# Reshaping a nanobody against a Vibrio sulfotransferase domain-containing protein

The starting design is a nanobody (VHH) of 119 residues that meets its target, a sulfotransferase domain-containing protein from Vibrio, through all three CDR loops and part of its framework. All structures and effects described here come from computation, not from experiment.

Target sequence: MFKRISKSFIGNLKSNKSNDFSQKNVNLEEKVFCIGFNKTGTTSIEKTLNSFGYRMGDQATGEMLIFDWGDNNFDRIVRFSETAEAFQDIPFSLPNTYKALDGAFPNAKFILTVRQSSDVWHRSLCNFHTKVFSSDQSRLPNEEDFRNALYRYKGYIYDASKVMYNFPNVPLYDKKKYTKMYDNHNADVKKYFSDKPEKLLVLNLAEQGSYHKLCKFLGKEAMQDEFPWENKT

Starting design: QVQLVESGGGLVQAGGSLRLSCAASGSIFGIIMMGWYRQAPGKQRELVAAIYDATSTGYADSVKGRFTISRDNAKNTVYLQMNSLKPGDTAVYYCNLVTESSFFYSKYWGQGTQVTVSS

The two are predicted to dock like this:
């Protein structure tokens, strides 16, 4: 379900504590939103966009807006999007968010990062969650692990999973349900931009030539031959 | 290969302080998490403190307010300042690093450093 963005939200930034989010000299006319599900290359994309000179949004602040997303409330997400030029991960990676952003930022460009398949994506998600949220890093996290995980705040991933994965109605890491969510998101994005294809790049970072496709899409000079994958410390 | 070298453990009286260090070396692309686990005899290993991304920190309830994790990004070194130590803090402390490379997430552990808090 898509909500129409209130035009009064932009006016409210003048009277609110918008300085808590803002960076001086942000170019509001050049927005780049990475809207692929998490674990589709966000580290490489973030590093690349930063190398082009884009000011990246604060990921920790953005991740707290998942609860606004869960309430179908995009006003704060749009306000947060005024604080930087480029954004990735939650809540930008979540269904329907791109529609609100497209409405608020008519000149924005969108990058849908994808994996080779939803099964590959699901494996990457499970690998990440095992390393970050499991108490011994050797098995998939369970509900107790989620309640005790320290990422962002104690229990953030428990609360976030209820919102973005419909836990417990959908069991944690249920392959069929999770891959369906992934496929539905990608299909919905492609359908939404089908009549405005210049605004969307669908990008599999693992494919040869993908870095140069990104450069061409953004109108940026290539600074290297491929995405930064290794040996950057 | 990534290697983690821990230092700063030892024997301290209750109420005292210790500072643990862990230096990461080798080829590191993306750091997802740097942190400290501990394991007391007969107990499961537990996460004590972690830094996620560049600046986001988390602490176990048993150490919150007493322990402080910090990171020197230039040296890929994480520190654990442990104040107001209690005998219950006695454990082997393990440095932990989670990295990302080519859509794969790897974990690395230090050898452990003993912290012993006497009453």
């Amino acid at each position: 379900m898509f909500k129409r963005i209130s035009k009064s939200f932009i006016g409210n930034l003048k009277s609110n504590k918008s300085n808590d989010f803002s960076q001086k000299n942000v170019n509001l006319e050049e927005k780049v939103f990475c809207i692929g599900f998490n674990k589709t290359g966000t580290t490489s994309i973030e590093k690349t966009l930063n190398s082009f000179g884009y000011r990246m949004g604060d990921q920790a602040t953005g991740e707290m807006l998942i609860f606004d997303w869960g309430d179908n409330n995009f006003d704060r997400i749009v306000r947060f999007s005024e604080t930087a030029e480029a954004f990735q991960d939650i809540p930008f990676s979540l269904p329907n968010t791109y529609k609100a952003l497209d409405g608020a930022f008519p000149n924005a460009k969108f990058i849908l990062t994808v994996r080779q398949s939803s099964d590959v994506w699901h494996r990457s998600l499970c690998n990440f969650h095992t390393k970050v949220f499991s108490s011994d890093q050797s098995r998939l996290p369970n509900e107790e692990d989620f309640r005790n995980a320290l990422y962002r705040y104690k229990g953030y991933i428990y609360d976030a999973s209820k919102v973005m994965y419909n836990f417990p109605n959908v069991p944690l890491y249920d392959k069929k349900k999770y891959t369906k969510m992934y496929d539905n998101h990608n299909a919905d994005v492609k359908k939404y931009f089908s009549d405005k294809p210049e605004k969307l790049l669908v990008l599999n970072l693992a494919e040869q030539g993908s870095y140069h496709k990104l450069c061409k899409f953004l109108g940026k000079e290539a600074m290297q031959d491929e995405f930064p994958w290794e040996n950057k410390t | 290969q990534v290697q983690l070298v821990e230092s700063g453990g030892g024997l301290v009286q209750a109420g005292g302080s210790l500072r643990l260090s862990c230096a990461a070396s080798g080829s590191i692309f993306g750091i997802i998490m740097m942190g400290w686990y501990r394991q007391a005899p007969g107990k499961q290993r537990e996460l004590v403190a972690a830094i996620y991304d560049a600046t986001s920190t988390g602490y176990a309830d048993s150490v919150k307010g007493r322990f402080t994790i910090s990171r020197d990004n230039a040296k890929n070194t994480v520190y654990l300042q442990m104040n107001s130590l209690k005998p219950g803090d006695t454990a082997v402390y393990y440095c932990n690093l989670v990295t990302e490379s080519s859509f794969f997430y790897s974990k690395y552990w230090g050898q452990g450093t003993q912290v012993t808090v006497s009453s």

Numbering is sequential along each chain, not by an antibody scheme. In CDR1, F29 lies against target T43, K47, P228 and W229. In CDR2, Y52 covers target V132, L150 and Y151, while D53 and S56 engage target R152. CDR3 runs from target T43 past R115 to the helix bearing N127, F128 and K131. From the framework, Y37 hydrogen-bonds to target Q137 and D61 pairs with target K154.

Each variant is compared with the parent sequence, the best design up to that point.

## 1. D53Y + K107G

This variant is a better predicted binder and becomes the parent sequence. CDR2 position 53 trades a salt bridge with target R152 for ring contact with target Y151. In CDR3, G107 gives up the lysine's contacts with target K131 and Q137. Aromatic contact may help, as may removing a positive charge beside K131, but the two effects cannot be separated.

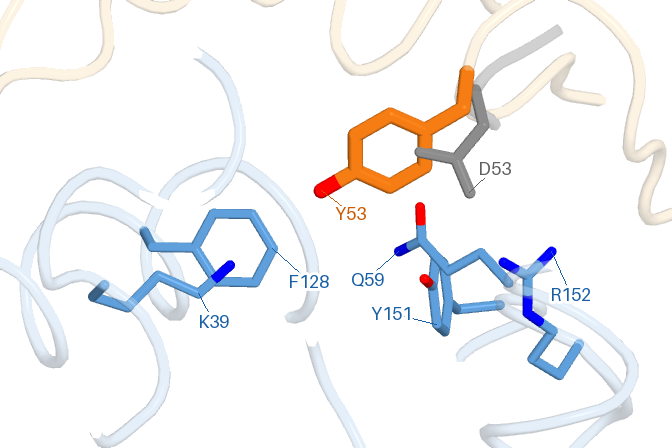
D53Y near target Y151 and R152, with the old side chain gray, the new one orange and target residues blue. Throughout, dashed lines are the polar contacts of just the one model drawn; some don't hold up in repeat predictions, and the text doesn't count them.

## 2. S27G + S56Q + Y105A

Predicted binding is essentially unchanged, so the parent sequence stays. In CDR3, A105 keeps the backbone hydrogen bond to target N127 and still touches F128 and K131, suggesting that the ring is dispensable here. CDR2's Q56 remains bonded to target R152, now through that residue's backbone, and CDR1 position 27 stays peripheral.

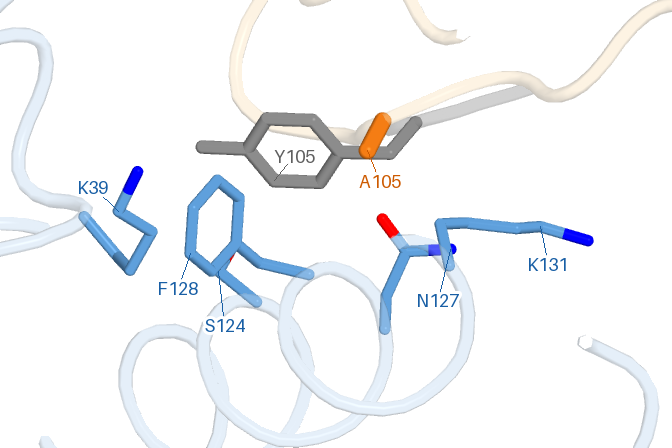
Y105A beside target N127, F128 and K131.

## 3. S102T + Y105F

Predicted affinity falls sharply, and both CDR3 replacements are dropped. F105 keeps the backbone bond to target N127 and shifts its contact from K131 to K39. T102, like the serine, only grazes target W229. These small changes do not explain the loss, especially as alanine was tolerated at 105.

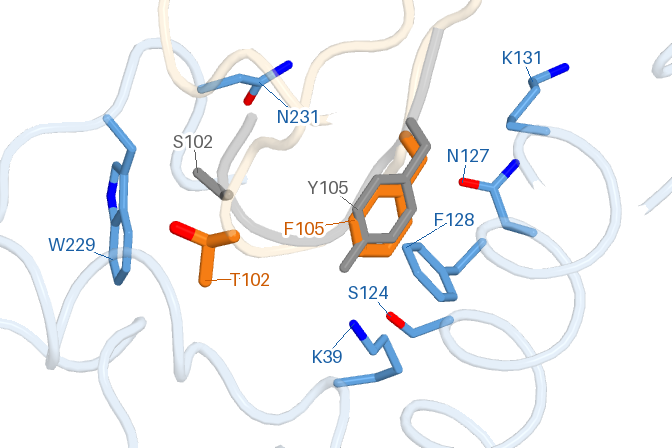
Y105F + S102T among target K39, N127, F128, K131 and W229.

## 4. G30N + Y59V

The pair has no clear effect on predicted binding and is not kept. CDR1's N30 only brushes target T43 and K47, and CDR2's V59 is as marginal to target L150 as the tyrosine was. Elsewhere, binder T55 gains contacts while Y37, Y53 and S56 lose some, possibly an even trade.

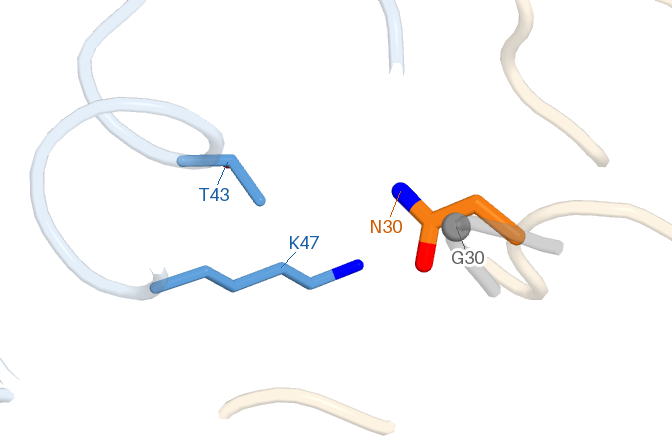
G30N near target T43 and K47.

## 5. S27R + Y52D + G107T

The result is a much poorer predicted binder and is discarded. D52 forms a salt bridge with target R152 but abandons the tyrosine's contact with L150 and Y151. R27 finds no steady partner, and T107 settles against target K131 and Q137. A plausible cost is exchanging a ring for a charge on a largely hydrophobic patch, though no replacement is tested alone.

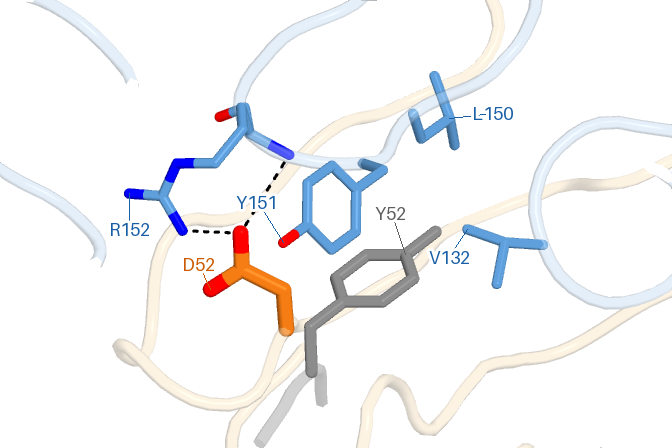
Y52D beside target V132, L150, Y151 and R152.

## 6. Y53G + F103G + F104D

Despite the loss of three rings, predicted affinity holds level, and the parent sequence stands. G53 loses touch with target Y151. In CDR3, G103 hydrogen-bonds through its backbone to target R115 as well as S124, while D104 leaves target N127 for a salt bridge with R115. The new polar contacts may offset the lost packing.

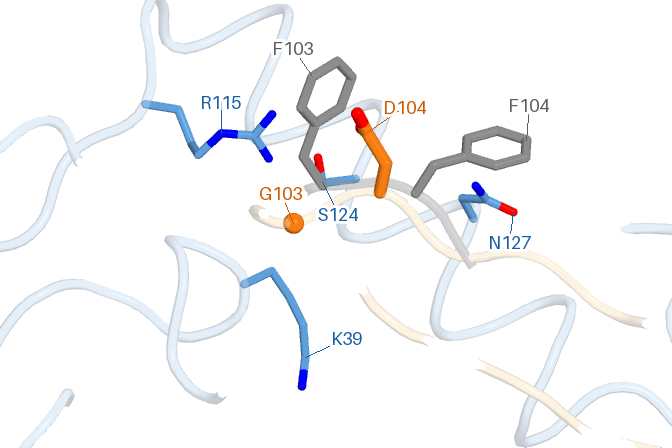
F103G + F104D near target R115, S124 and N127.

## 7. S102K + Y105H

Predicted binding is about the same, and neither replacement is adopted. The longer K102 reaches target W229. H105 preserves the backbone bond to target N127, adds a side-chain bond to it and still meets F128 and K131. Binder Y37 loses its bond to target Q137, so gains and losses may cancel.

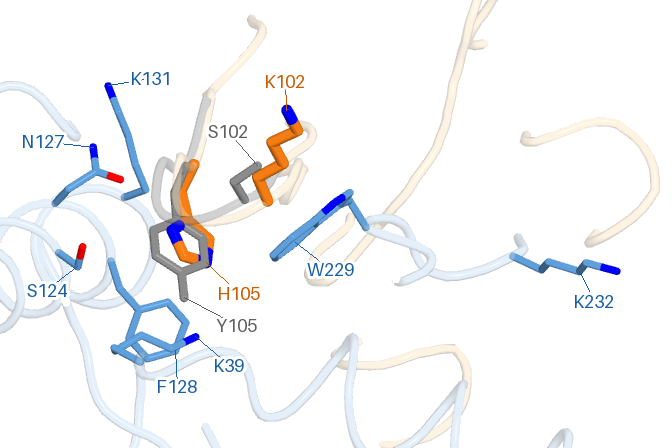
Y105H + S102K among target N127, F128, K131 and W229.

## 8. G58W + Y105R

These replacements are predicted to destabilize the complex severely and are rejected. The variant cannot be placed on the target with confidence, so its contacts are unknown. Tryptophan may crowd the space between CDR2 and target L150, or arginine may be repelled by target K39 and K131, but both ideas are conjecture.

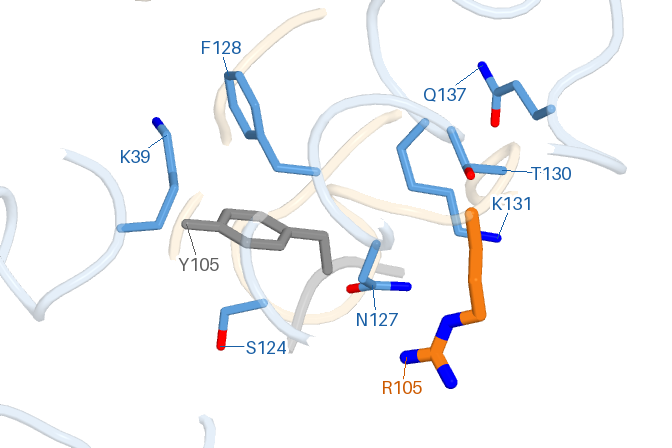
Y105R laid onto the parent's pose, near target K39, N127, F128 and K131.

## 9. Y53H + S106D

Predicted affinity neither rises nor falls appreciably, and the parent sequence is retained. H53 stays against target Y151 and adds a hydrogen bond to it, so the smaller ring appears an adequate substitute. CDR3's D106, like the serine, hardly reaches target K131 and forms no salt bridge.

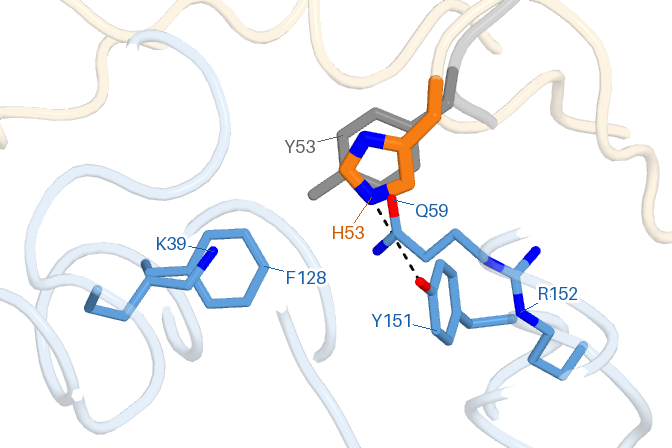
Y53H beside target Y151 and R152.

## 10. S102G + F103G

This variant is a comparable predicted binder and is set aside. G102 only skims target R115, W229 and E230. G103 loses the ring's contact with R115 but keeps its backbone bond to target S124. As in variant 6, the main chain seems to matter more than the side chain at 103.

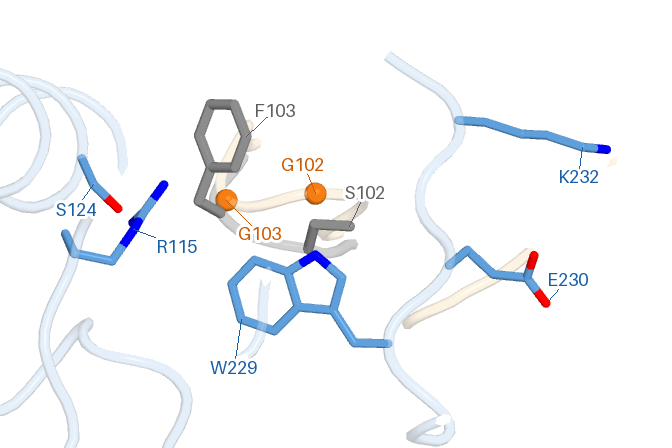
F103G + S102G near target R115, S124, W229 and E230.

## 11. S101Y + S102L + F103G

Predicted binding is stronger, and all three replacements enter the parent sequence. Two CDR3 serines that scarcely met the target give way to larger side chains: Y101 rests on target F227, and L102 nestles among L205, A206 and F227 while its backbone bonds to S44. G103 makes backbone bonds to target R115 and S124.

CDR1 also gains hydrogen bonds to target N231 and T233, and binder Y53 moves from target Y151 to T43, E46 and Q59. Since F103G brought no gain in two earlier combinations, the new hydrophobic contact is the likelier cause, perhaps with glycine letting the loop adjust.

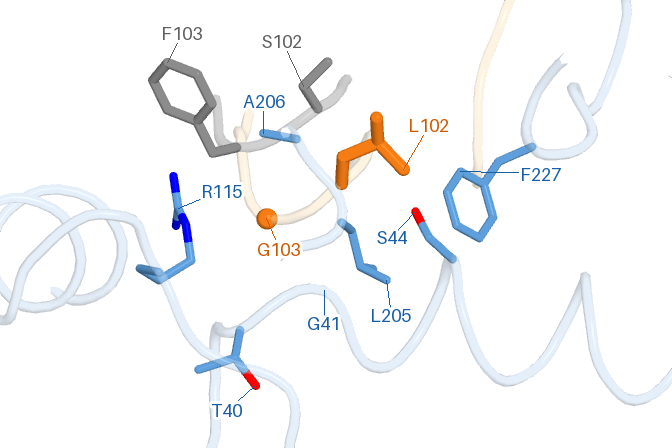
F103G + S102L among target S44, R115, L205, A206 and F227.

## 12. Y52K + Y101L

Predicted affinity falls steeply, so the pair is abandoned. K52 still touches target V132 and Y151 but loses L150, and L101 moves from target F227 to W229. Binder Y53 also loses its hold on target T43 and E46. Both charged replacements of Y52 forfeit L150 and accompany large losses, suggesting that this patch prefers the ring, although neither is isolated.

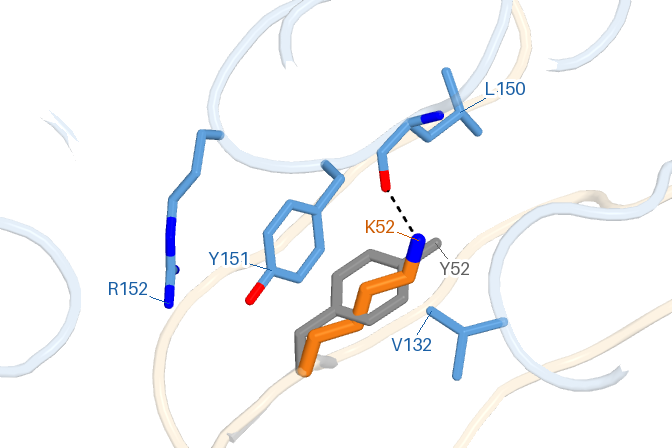
Y52K beside target V132, L150, Y151 and R152.

## 13. S27G + E100K + Y105D

Predicted binding is far weaker, and the parent sequence is unchanged. CDR3's E100 had hydrogen-bonded to the backbones and side chains of target T43 and S44. Lysine loses this network and brings a positive charge near target K39, probably a major cost that D105's new salt bridge to K39 does not repay. CDR1 also loosens: G27 leaves target W229 and T233, and I28 loses its backbone bonds to E230 and N231.

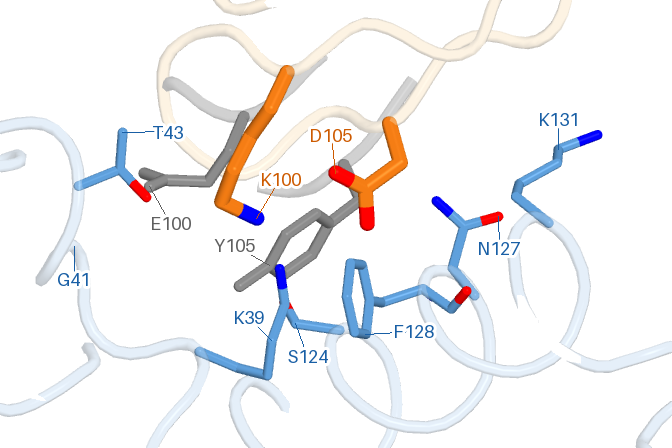
Y105D + E100K among target K39, G41, T43, N127 and F128.

## 14. S27A + S106A

The two alanines leave predicted affinity about where it was and are not carried forward. A27 keeps contact with target W229 but cannot hydrogen-bond to T233, so that bond looks expendable. A106 remains marginal to target K131. Binder Y53 swings back to target Y151 with no evident penalty.

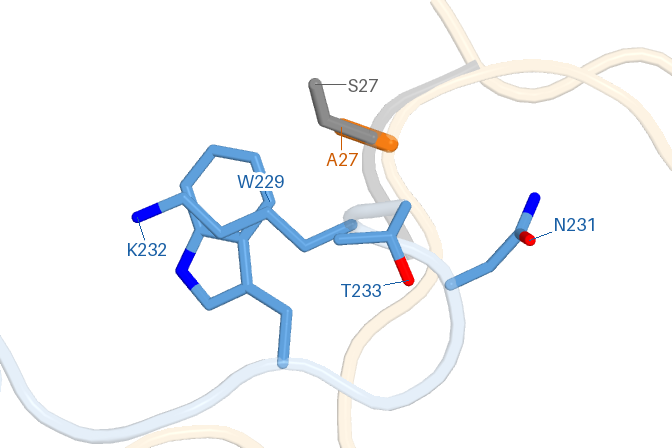
S27A near target W229, N231 and T233.

## 15. F29Y + Y53G + L102G

This combination is predicted to destabilize the complex and is not kept. CDR1's Y29 adds contacts with target F227, P228 and E230. However, G53 gives up target T43, E46 and Q59, and G102 withdraws from the L205, A206 and F227 patch. Glycine was tolerated at both positions in the earlier parent, so the loss probably reflects contacts acquired in variant 11.

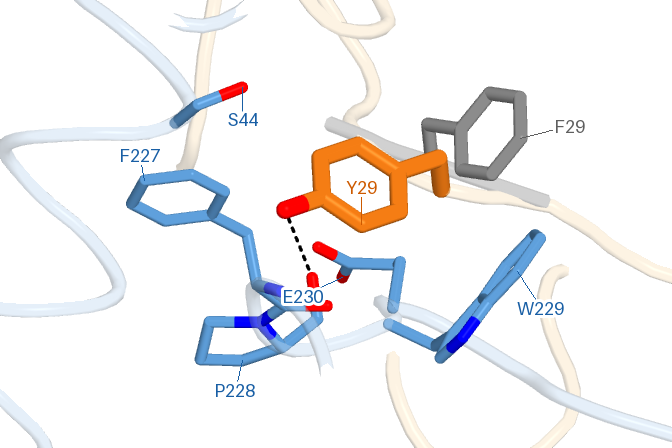
F29Y beside target F227, P228, W229 and E230.

## 16. Y101R + S106Q

There is little change in predicted binding, and the parent sequence remains. R101 exchanges ring contact with target F227 for a salt bridge to E226 and contact with W229, while Q106 stays at the fringe of target K131. Position 101 apparently has more than one workable set of partners.

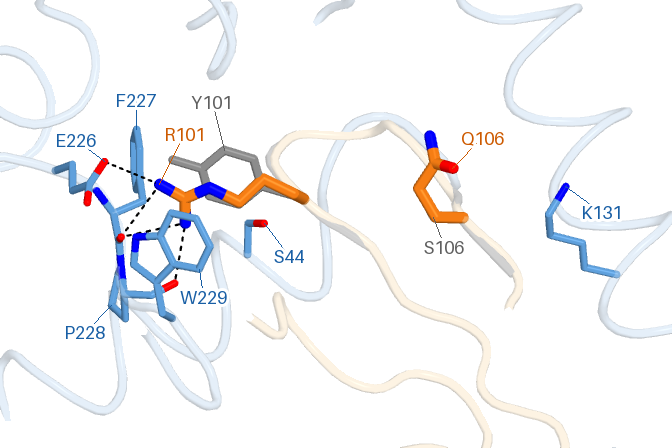
Y101R + S106Q with target K131, E226, F227 and W229.

## 17. G26N + F104I

The variant is a similar predicted binder and does not displace the parent sequence. N26 loses the backbone bond to target N231, and I104 makes only slight contact with target R115, where the ring had rested. CDR1 rearranges, with F29 gaining target K47, P228 and E230, which may compensate.

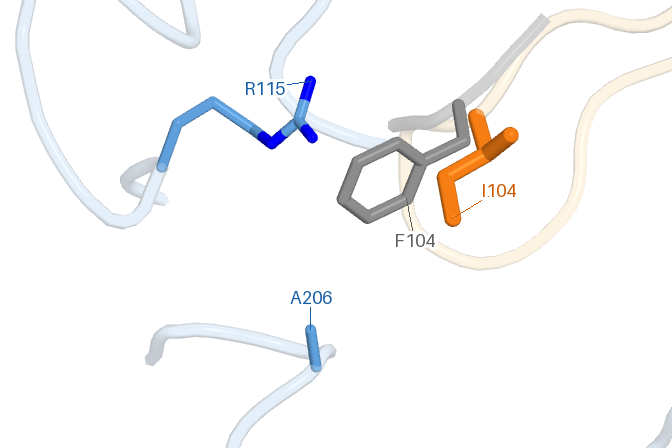
F104I near target R115 and A206.

## The best design

Variant 11 is the best overall. It carries D53Y + S101Y + S102L + F103G + K107G and is a far better predicted binder than the starting design, with a confidently modelled interface.

Final design: QVQLVESGGGLVQAGGSLRLSCAASGSIFGIIMMGWYRQAPGKQRELVAAIYYATSTGYADSVKGRFTISRDNAKNTVYLQMNSLKPGDTAVYYCNLVTEYLGFYSGYWGQGTQVTVSS

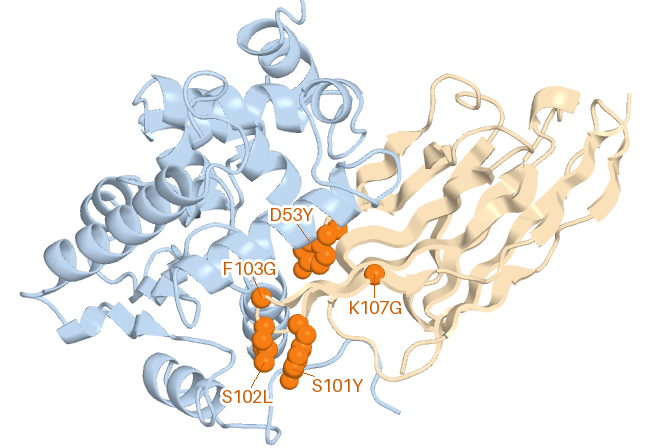
The final complex, with the target pale blue, the binder pale orange and side chains that differ from the start as orange spheres.

## What this target wants from a binder

Because replacements always came in groups, these preferences are inferences. The predictions favor an aromatic ring at binder position 52 over target V132, L150 and Y151, a glutamate at 100 bonded to target T43 and S44, and a hydrophobic side chain such as leucine at 102 against target L205, A206 and F227. Tyrosine or arginine suits 101, and tyrosine suits 53. Positions 103 and 105 offer backbone bonds to target R115, S124 and N127, with glycine sufficient at 103 and tyrosine the safest choice at 105. CDR1 along target W229 to T233 and framework contacts with Q137 and K154 complete the modelled interface.

The predictions argue against a charge at 52, a positive charge near target K39, and stripping 53 and 102 once they are engaged. The pairs S102T + Y105F and G58W + Y105R are also disfavored, for unresolved reasons. Peripheral positions such as 30, 59 and 106 offer little, and a new salt bridge is no guarantee of stronger predicted binding.